# Design review: nanobody variants against YybR

The starting design is a 117-residue nanobody that sits against a mixed helix, strand and loop surface of YybR, a putative HTH-type transcriptional regulator from Corynebacterium.

Target sequence: MASAENHTNGTCPIAASLELLGEKWTLLILRDLYLGHTKFNEIEHSLGCPRNLLSTRLRKLTEAGILTKEEYKEQGSRTRAAYALTPKGHDLAPILEALQNWGIKHVPGTQQNPPVPHPPAKG

Starting design: EVQLVESGGGLVQPGRSLTLSCAASGFDFSTSTMGWYRQAPGKQRELVAAILRSLTRYADSVKGRFTISRDNAKNSIYLQMNSLRPEDTALYYCAAVELVGSFSVYWGQGTQVTVSS

Predicted starting complex, target first:
């Protein structure tokens, strides 16, 4: 008898990837990290993500090896945390790029960029 | 070694436009995150716009007015600033952002933009 355990999550690469990435805030957090917001309060302020969800998402990404958490001390203040992308994490950038482009084309009302030409690339 | 050289700042009247340029060297430009930050007197430095490949992000205060772009053949990024306002007055910095490993940002010297009547 054929096994009933051929789950899409267990063998499908897309399903397996969604176990790590499939929640709304996760990809937006990664976008902010790629684009310069590496500290918890920067990401929270930028996204408006509830603090408990942001904490949970960052921990999950760290446990999955997508991020590392680095602790540092600012002069005269408490130990603070910042997050860095691993090479595994950096490899997700093309996925975010594709999602942005699809959203600009197909989702009405999106305004990631104004529709202006790139100035030096006339051709 | 990383070098970032900004140009294009100046004094302009409100409603006018400027284009900032940043020439970069000393790293793999085409796969790096680049950005523009600004700092007004007495304020913290803030992100204006960032770009990684074609993925872009803008501060809310500049959306619809500013556009970041990159030219990999010239190892350069640009910031087109339209409809300038007095609150855009600041020292603008080109930045290269190291996101893997330690958290490092490499800065240019900055170029001053002053928007005043």
């Amino acid at each position: 008898m054929a096994s009933a355990e051929n789950h899409t999550n267990g063998t499908c690469p897309i399903a397996a990837s969604l176990e790590l990435l499939g929640e709304k805030w996760t990809l937006l957090i990664l976008r902010d990290l790629y684009l310069g917001h590496t500290k918890f309060n920067e990401i929270e302020h930028s996204l408006g993500c509830p603090r408990n969800l942001l904490s949970t998402r960052l921990r999950k990404l760290t446990e999955a090896g997508i991020l590392t958490k680095e602790e540092y001390k600012e002069q005269g203040s408490r130990t603070r945390a910042a997050y860095a992308l691993t090479p595994k994490g950096h490899d997700l950038a093309p996925i975010l790029e594709a999602l942005q482009n699809w959203g600009i084309k197909h989702v009405p009302g999106t305004q990631q960029n104004p529709p202006v030409p790139h100035p030096p690339a006339k051709g | 070694e990383v070098q970032l050289v900004e140009s294009g700042g100046g004094l302009v009247q409100p409603g006018r436009s400027l284009t900032l340029s940043c020439a970069a060297s000393g790293f793999d430009f085409s796969t790096s995150t680049m950005g523009w930050y600004r700092q007004a007197p007495g304020k913290q430095r803030e992100l204006v716009a960032a770009i990684l490949r074609s993925l872009t992000r803008y501060a809310d205060s500049v959306k619809g007015r500013f556009t970041i772009s990159r030219d990999n053949a010239k190892n350069s990024i640009y910031l087109q600033m339209n409809s300038l306002r007095p609150e855009d007055t600041a020292l603008y910095y080109c930045a290269a952002v190291e996101l893997v490993g330690s958290f490092s940002v490499y800065w240019g010297q900055g170029t001053q933009v002053t928007v005043s009547s």

All structures and binding changes here come from a computational model that scores predicted interfaces, and none is measured. Numbering is sequential along each chain and follows no antibody scheme.

The binder's CDR2 lies on the target helices, with L52 against target Y34, A50 and L55 against target L35, and R53 and S54 meeting target E97. From CDR1, T33 hydrogen-bonds to the backbone of target Y34. CDR3 covers the strands and their surroundings, with L99 at target L85, V100 at target P87 and F103 near target A84. The framework adds contacts with target H37 and the target's C-terminal tail.

Every substitution is in the binder. Each variant is built on and compared with the current lead, initially the starting design.

## T56L

T56 in CDR2 hydrogen-bonds through its backbone to target Q100. With leucine here, the variant is inferior by the score and is set aside. No reliable pose emerges, and since leucine retains the same backbone groups, the original contact does not explain the loss.

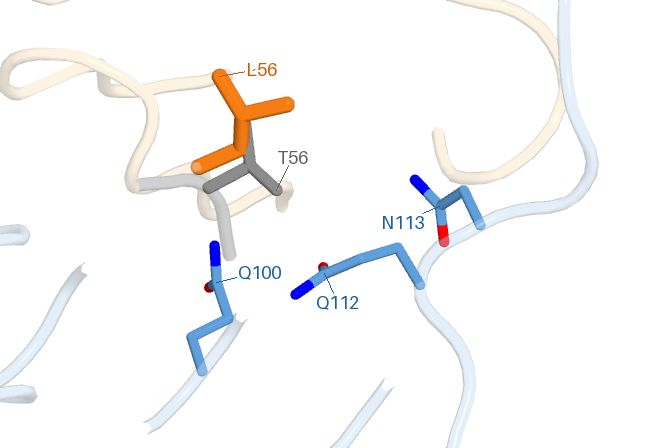
T56L, with the old side chain in gray, the new one in orange and target Q100, Q112 and N113 in blue. In every panel, a dashed line is a polar contact in that particular model; a bond that most other predictions lack is treated as absent in the text.

## R53H+T56L

The same leucine is paired with histidine in place of R53, which lies against target E97 and forms a salt bridge with it. The pair is inferior by the score, and its placement is uncertain. A shorter, mostly neutral histidine would probably give up the salt bridge, but T56L is unfavorable alone on this background, so the histidine's share is unclear.

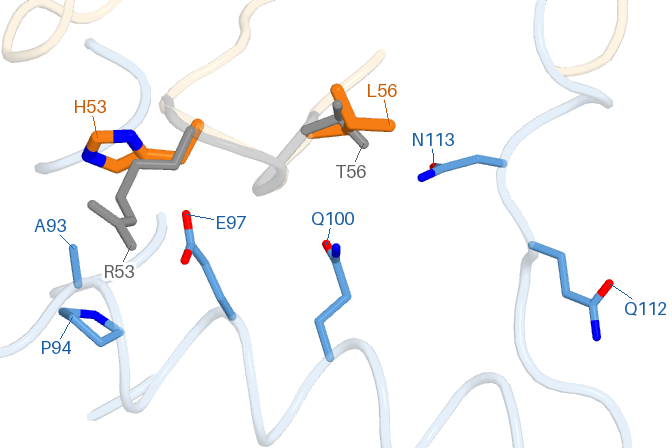
R53H+T56L beside target A93, P94, E97, Q100, Q112 and N113.

## L55I+R57H

In CDR2, L55 contacts target R31, L35, L96 and Q100. Binder R57 forms a salt bridge with target D32, touches target L35 and hydrogen-bonds to target S46, while lying near the like charge of target R31. By the score, the double substitution is inferior. The model cannot place it dependably. Branching closer to the backbone may fit poorly at position 55, or histidine may lack arginine's reach; the two effects cannot be separated.

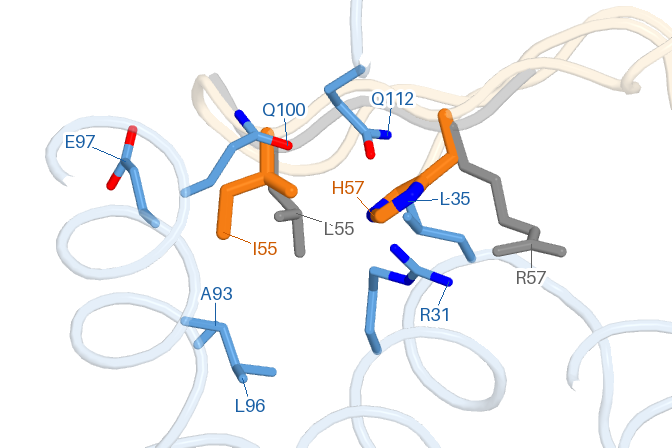
L55I+R57H laid onto the earlier design's pose, among target residues including R31, L35, L96 and Q100.

## V100I

V100 in CDR3 rests on target T86, P87 and H90. Lengthening it to isoleucine leaves the score about level, so valine stays. I100 still meets target P87 and H90 but not T86, suggesting that the extra carbon finds no useful additional surface.

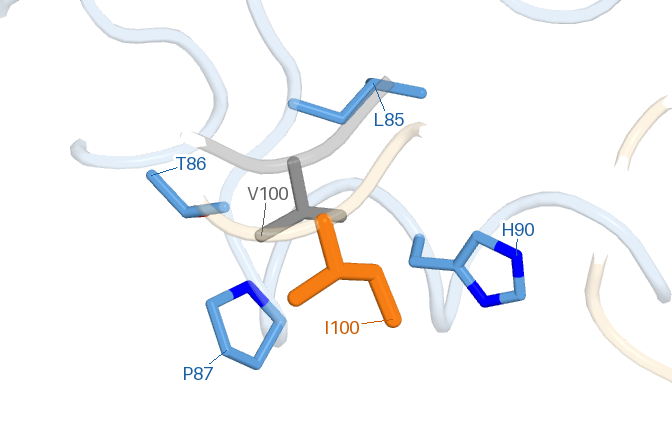
V100I next to target L85, T86, P87 and H90.

## Y58I

Y58, at the end of CDR2, leans on N113 in the target's tail. Exchanging its ring for isoleucine gives a variant that is inferior by the score. There is no trustworthy pose to inspect. One possibility is that a branched, purely hydrophobic side chain suits this polar neighborhood poorly.

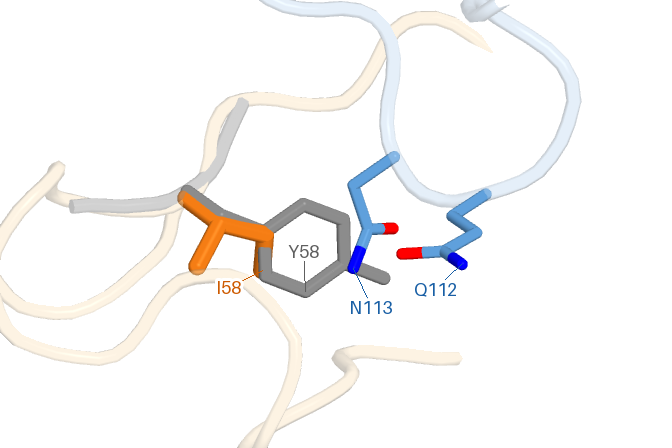
Y58I with target Q112 and N113.

## L52T+S102Y

L52 in CDR2 lies against target Y34, whereas S102 in CDR3 only grazes target E70. Changed together, they prove inferior by the score, and the starting design remains the current lead. The binding mode is unresolved. Threonine would offer the target's aromatic ring less hydrophobic surface, although the bulky new tyrosine could also be responsible.

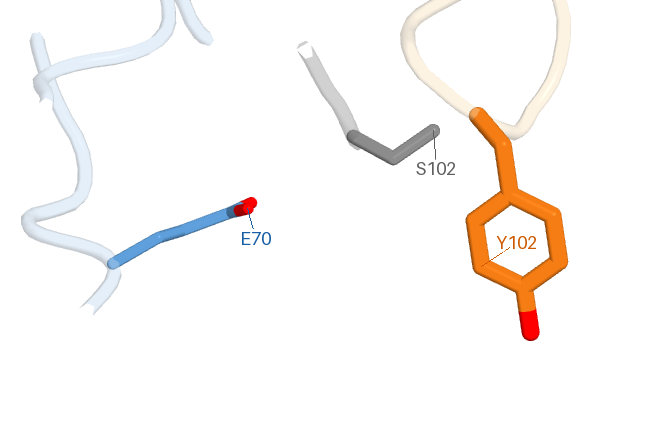
S102Y near target E70, with the variant laid onto the earlier design's pose.

## G101E

G101 in CDR3 makes only glancing contact with target E70, A84 and L85. The glutamate variant is superior by the score and becomes the current lead.

E101 forms a backbone-to-backbone hydrogen bond with target L85 and rests against target P87. No salt bridge appears, so the benefit may owe little to charge. Replacing flexible glycine plausibly steadies the loop in a shape that pairs with the target strand, while the side chain supplies some packing.

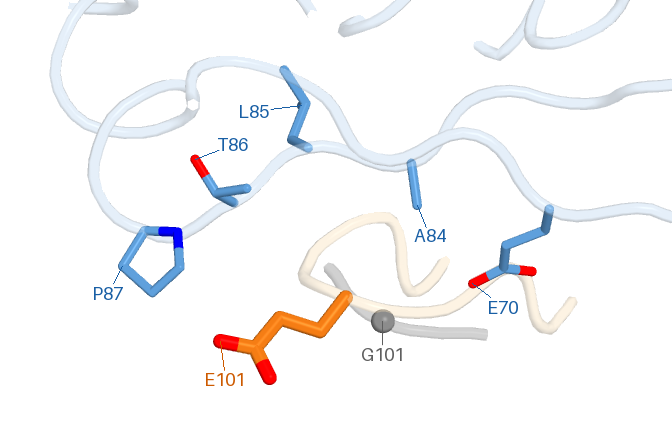
G101E alongside target E70, A84, L85, T86 and P87.

## R53Y

In the current lead, R53 stretches across target A93, P94 and E97 and forms a salt bridge with the last. Tyrosine here is superior by the score and is carried forward with G101E.

Y53 covers the same three residues without the charge pair. A flat, fairly rigid ring probably suits the nonpolar alanine and proline surface of this helix well enough to outweigh the lost salt bridge.

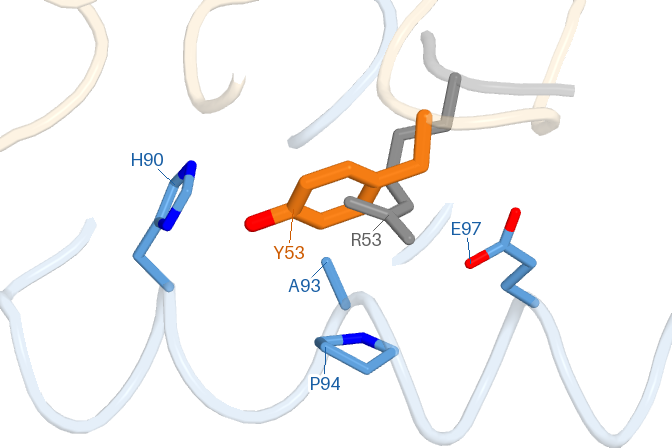
R53Y against target H90, A93, P94 and E97.

## T33V

T33 in CDR1 hydrogen-bonds to the backbone of target Y34. Valine has nearly the same shape, with a methyl group in place of the hydroxyl. The variant is far inferior by the score and is dropped. Although it yields no reliable pose, so large a loss from so small a change points to the hydroxyl's hydrogen bond as an anchor.

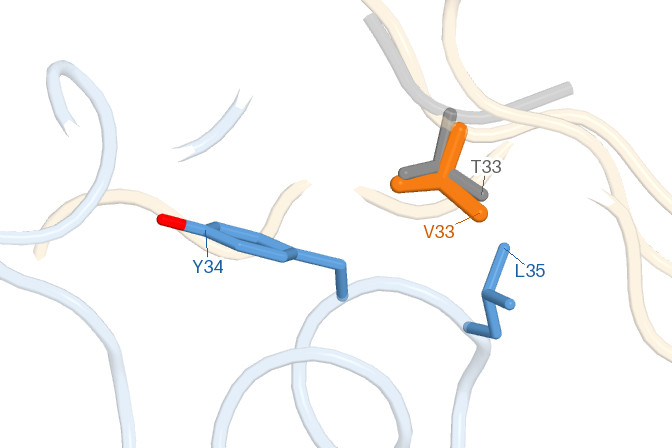
T33V beside target Y34 and L35.

## R57N

In the current lead, R57 lies against target L35 and H37, hydrogen-bonding to the backbone of the first and also to the second. Asparagine scores about the same and is not adopted.

N57 retains only the packing with target L35. Meanwhile, binder L99 takes over from V100 at target H90 and loses both its contact with target Y34 and its backbone bond to target L85. The arginine's hydrogen bonds appear dispensable, though the contacts do not show why these losses cost so little.

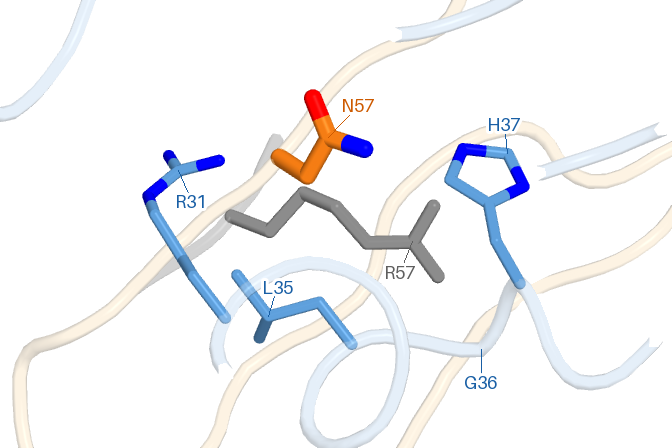
R57N with target R31, L35, G36 and H37.

## S54N+S102I

The backbone of S54 hydrogen-bonds to target E97, Q100 and Q112, and its side chain touches and bonds to that same glutamate. Binder S102 just brushes target A84. The score is essentially unchanged by the pair, and neither substitution is kept.

N54 preserves the backbone bonds and trades the side-chain bond for others to target Q100 and N101, while I102 remains peripheral. This looks like an even exchange of polar partners.

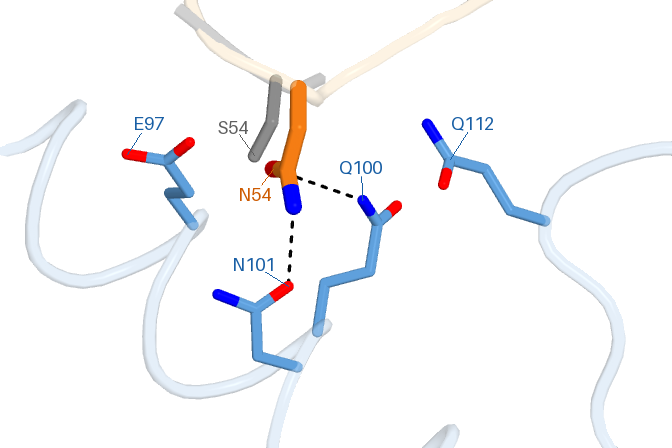
S54N among target E97, Q100, N101 and Q112.

## T33I+E101Q

This variant alters T33, the partner of the target Y34 backbone, and E101, which pairs with target L85 and touches target P87. It is inferior by the score, by a wide margin, and has no dependable pose. Glutamine could in principle make the same contacts as glutamate, so suspicion falls on the missing threonine hydroxyl, though this pair alone cannot establish that.

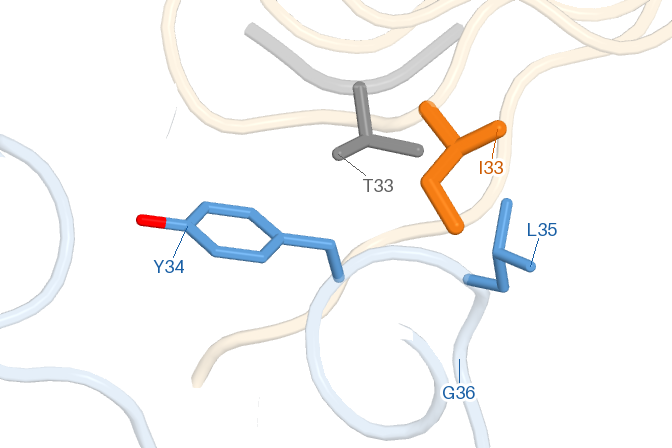
T33I near target Y34, L35 and G36.

## Y58S

Y58, still resting on target N113, is shortened to serine. The result is on a par with the current lead, which keeps its tyrosine. S58 has no persistent target contact, so the ring's packing seems unnecessary. The earlier Y58I loss may therefore reflect isoleucine itself, or the different background.

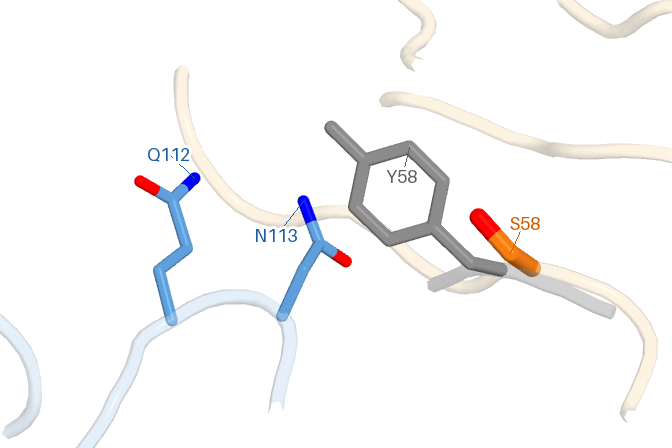
Y58S beside target Q112 and N113.

## V97L

V97, near the base of CDR3, has no lasting contact with the target. Leucine makes the variant superior by the score and joins G101E and R53Y in the current lead.

L97 only just reaches target G36, and binder L99 stops packing against target L85. These contacts do not account for the gain; the longer side chain might instead help support the loop's shape.

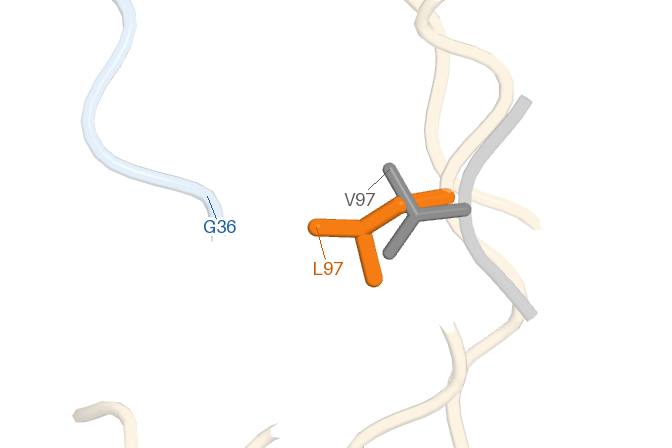
V97L next to target G36.

## T33I

Isoleucine now replaces T33 as a single substitution, at the hydrogen bond to the target Y34 backbone. By the score, the variant is greatly inferior.

I33 touches target Y34 but cannot make the bond. Binder L99 also loses contact with that tyrosine, and framework G64 and F66 lose backbone bonds to target N113. Together with T33V, this suggests that hydrophobic contact cannot compensate for leaving a polar backbone group without its partner.

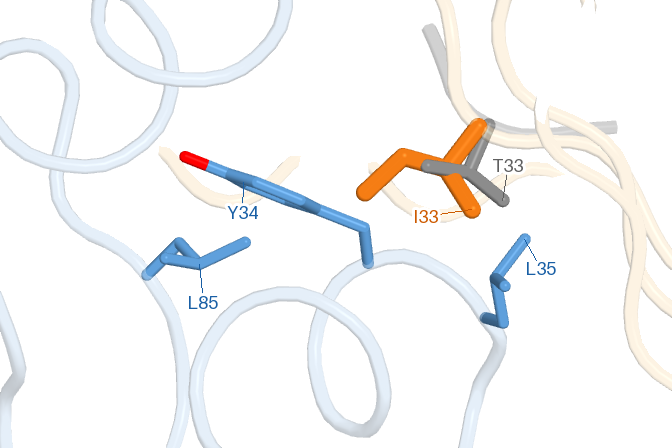
T33I with target Y34, L35 and L85.

## T56L on the R53Y+V97L+G101E background

In the current lead, the backbone of T56 bonds to target R31. Leucine this time makes no appreciable difference to the score, and threonine stays.

L56 keeps that bond and adds contact with target Q112, while binder G64 loses its bond to target N113. The contrast with T56L on the starting design suggests that tolerance here depends on how the rest of the binder is seated.

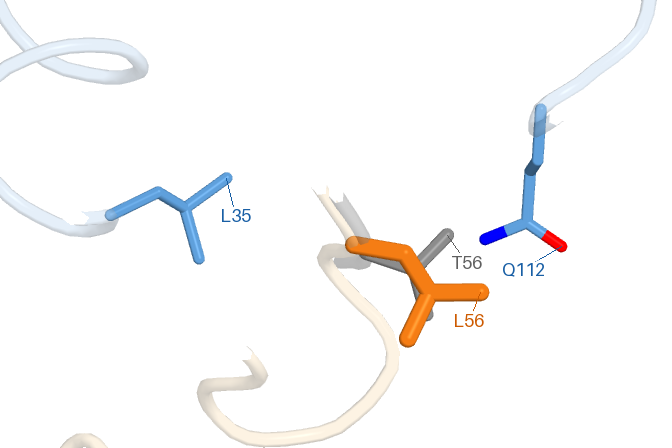
T56L near target L35 and Q112.

## S102F+F103V

In CDR3, S102 skims target E70 and A84, and F103 now rests on target T38. The two substitutions effectively move the aromatic ring back one position. This variant is superior by the score and becomes the current lead.

F102 remains marginal to the interface. V103 keeps target T38, adds packing with target A84 and forms a backbone hydrogen bond to target E70, although binder G64 and F66 lose their bonds to target N113. The smaller valine may let the loop settle closer to the strands, but neither substitution is tested alone, so the credit belongs to the pair.

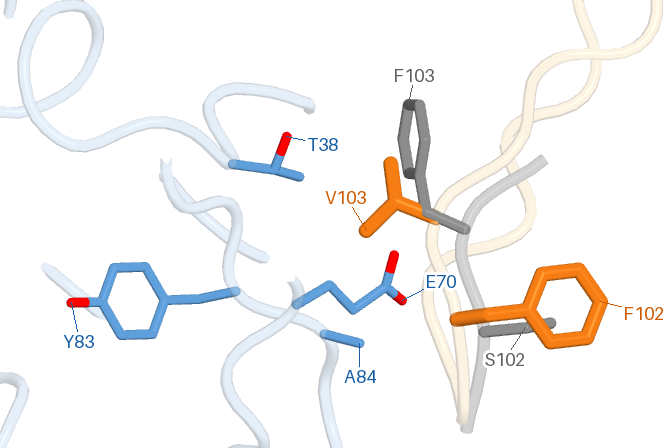
S102F+F103V against target T38, E70, Y83 and A84.

## I51M

I51 in CDR2 makes only faint contact with target L35. Methionine gives a comparable score and is not retained. Its contact is just as faint, consistent with a side chain that contributes little to the interface.

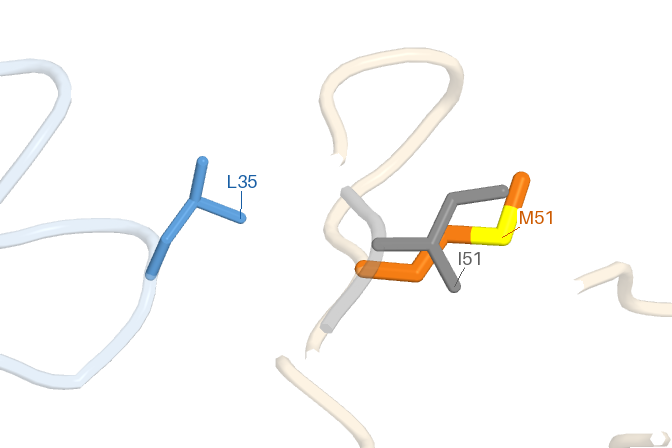
I51M beside target L35.

## The resulting design: R53Y+V97L+G101E+S102F+F103V

The best design in the series carries these five substitutions. It is far superior to the starting design by the score, and its interface is predicted with confidence.

Final sequence: EVQLVESGGGLVQPGRSLTLSCAASGFDFSTSTMGWYRQAPGKQRELVAAILYSLTRYADSVKGRFTISRDNAKNSIYLQMNSLRPEDTALYYCAALELVEFVSVYWGQGTQVTVSS

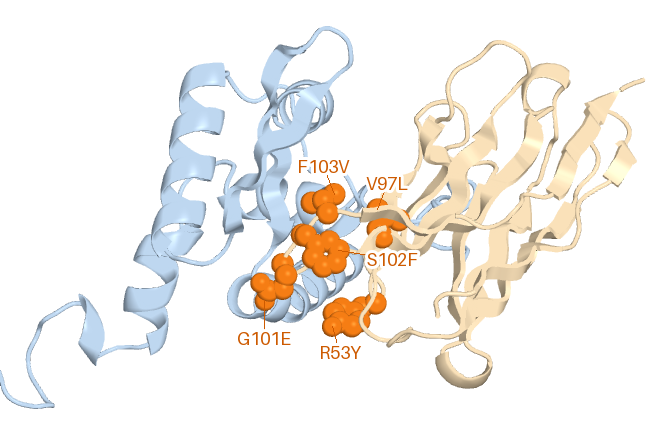
The whole final complex, with the target in pale blue, the binder in pale orange and side chains that differ from the start as orange spheres.

## What this target wants from a binder

The predictions favor a binder anchored around target Y34 and L35. The clearest preference is for threonine at binder position 33, whose hydroxyl bonds to the target backbone. Binder A50, L52, L55 and L99 supply hydrophobic packing around it. On the adjacent helix, tyrosine is favored over arginine at binder position 53, covering target A93 and P94, while serine or asparagine at position 54 maintains hydrogen bonds to target E97 and Q100.

In CDR3, the modelled interface relies on L99 and E101 pairing with the backbone of target L85, and on an aliphatic residue at position 100 meeting target P87 and H90. Glutamate is preferred to glycine at 101, leucine to valine at 97, and F102 with V103 to the original pair. Binder positions 51, 57 and 58 tolerate methionine, asparagine and serine respectively, with no predicted gain.

The predictions argue most strongly against valine or isoleucine at binder position 33. They also disfavor Y58I, L55I+R57H and L52T+S102Y on the starting background, and T56L is neutral at best. Added hydrophobic bulk is favored only at selected sites, and should not come at the cost of the hydrogen bond to the target Y34 backbone.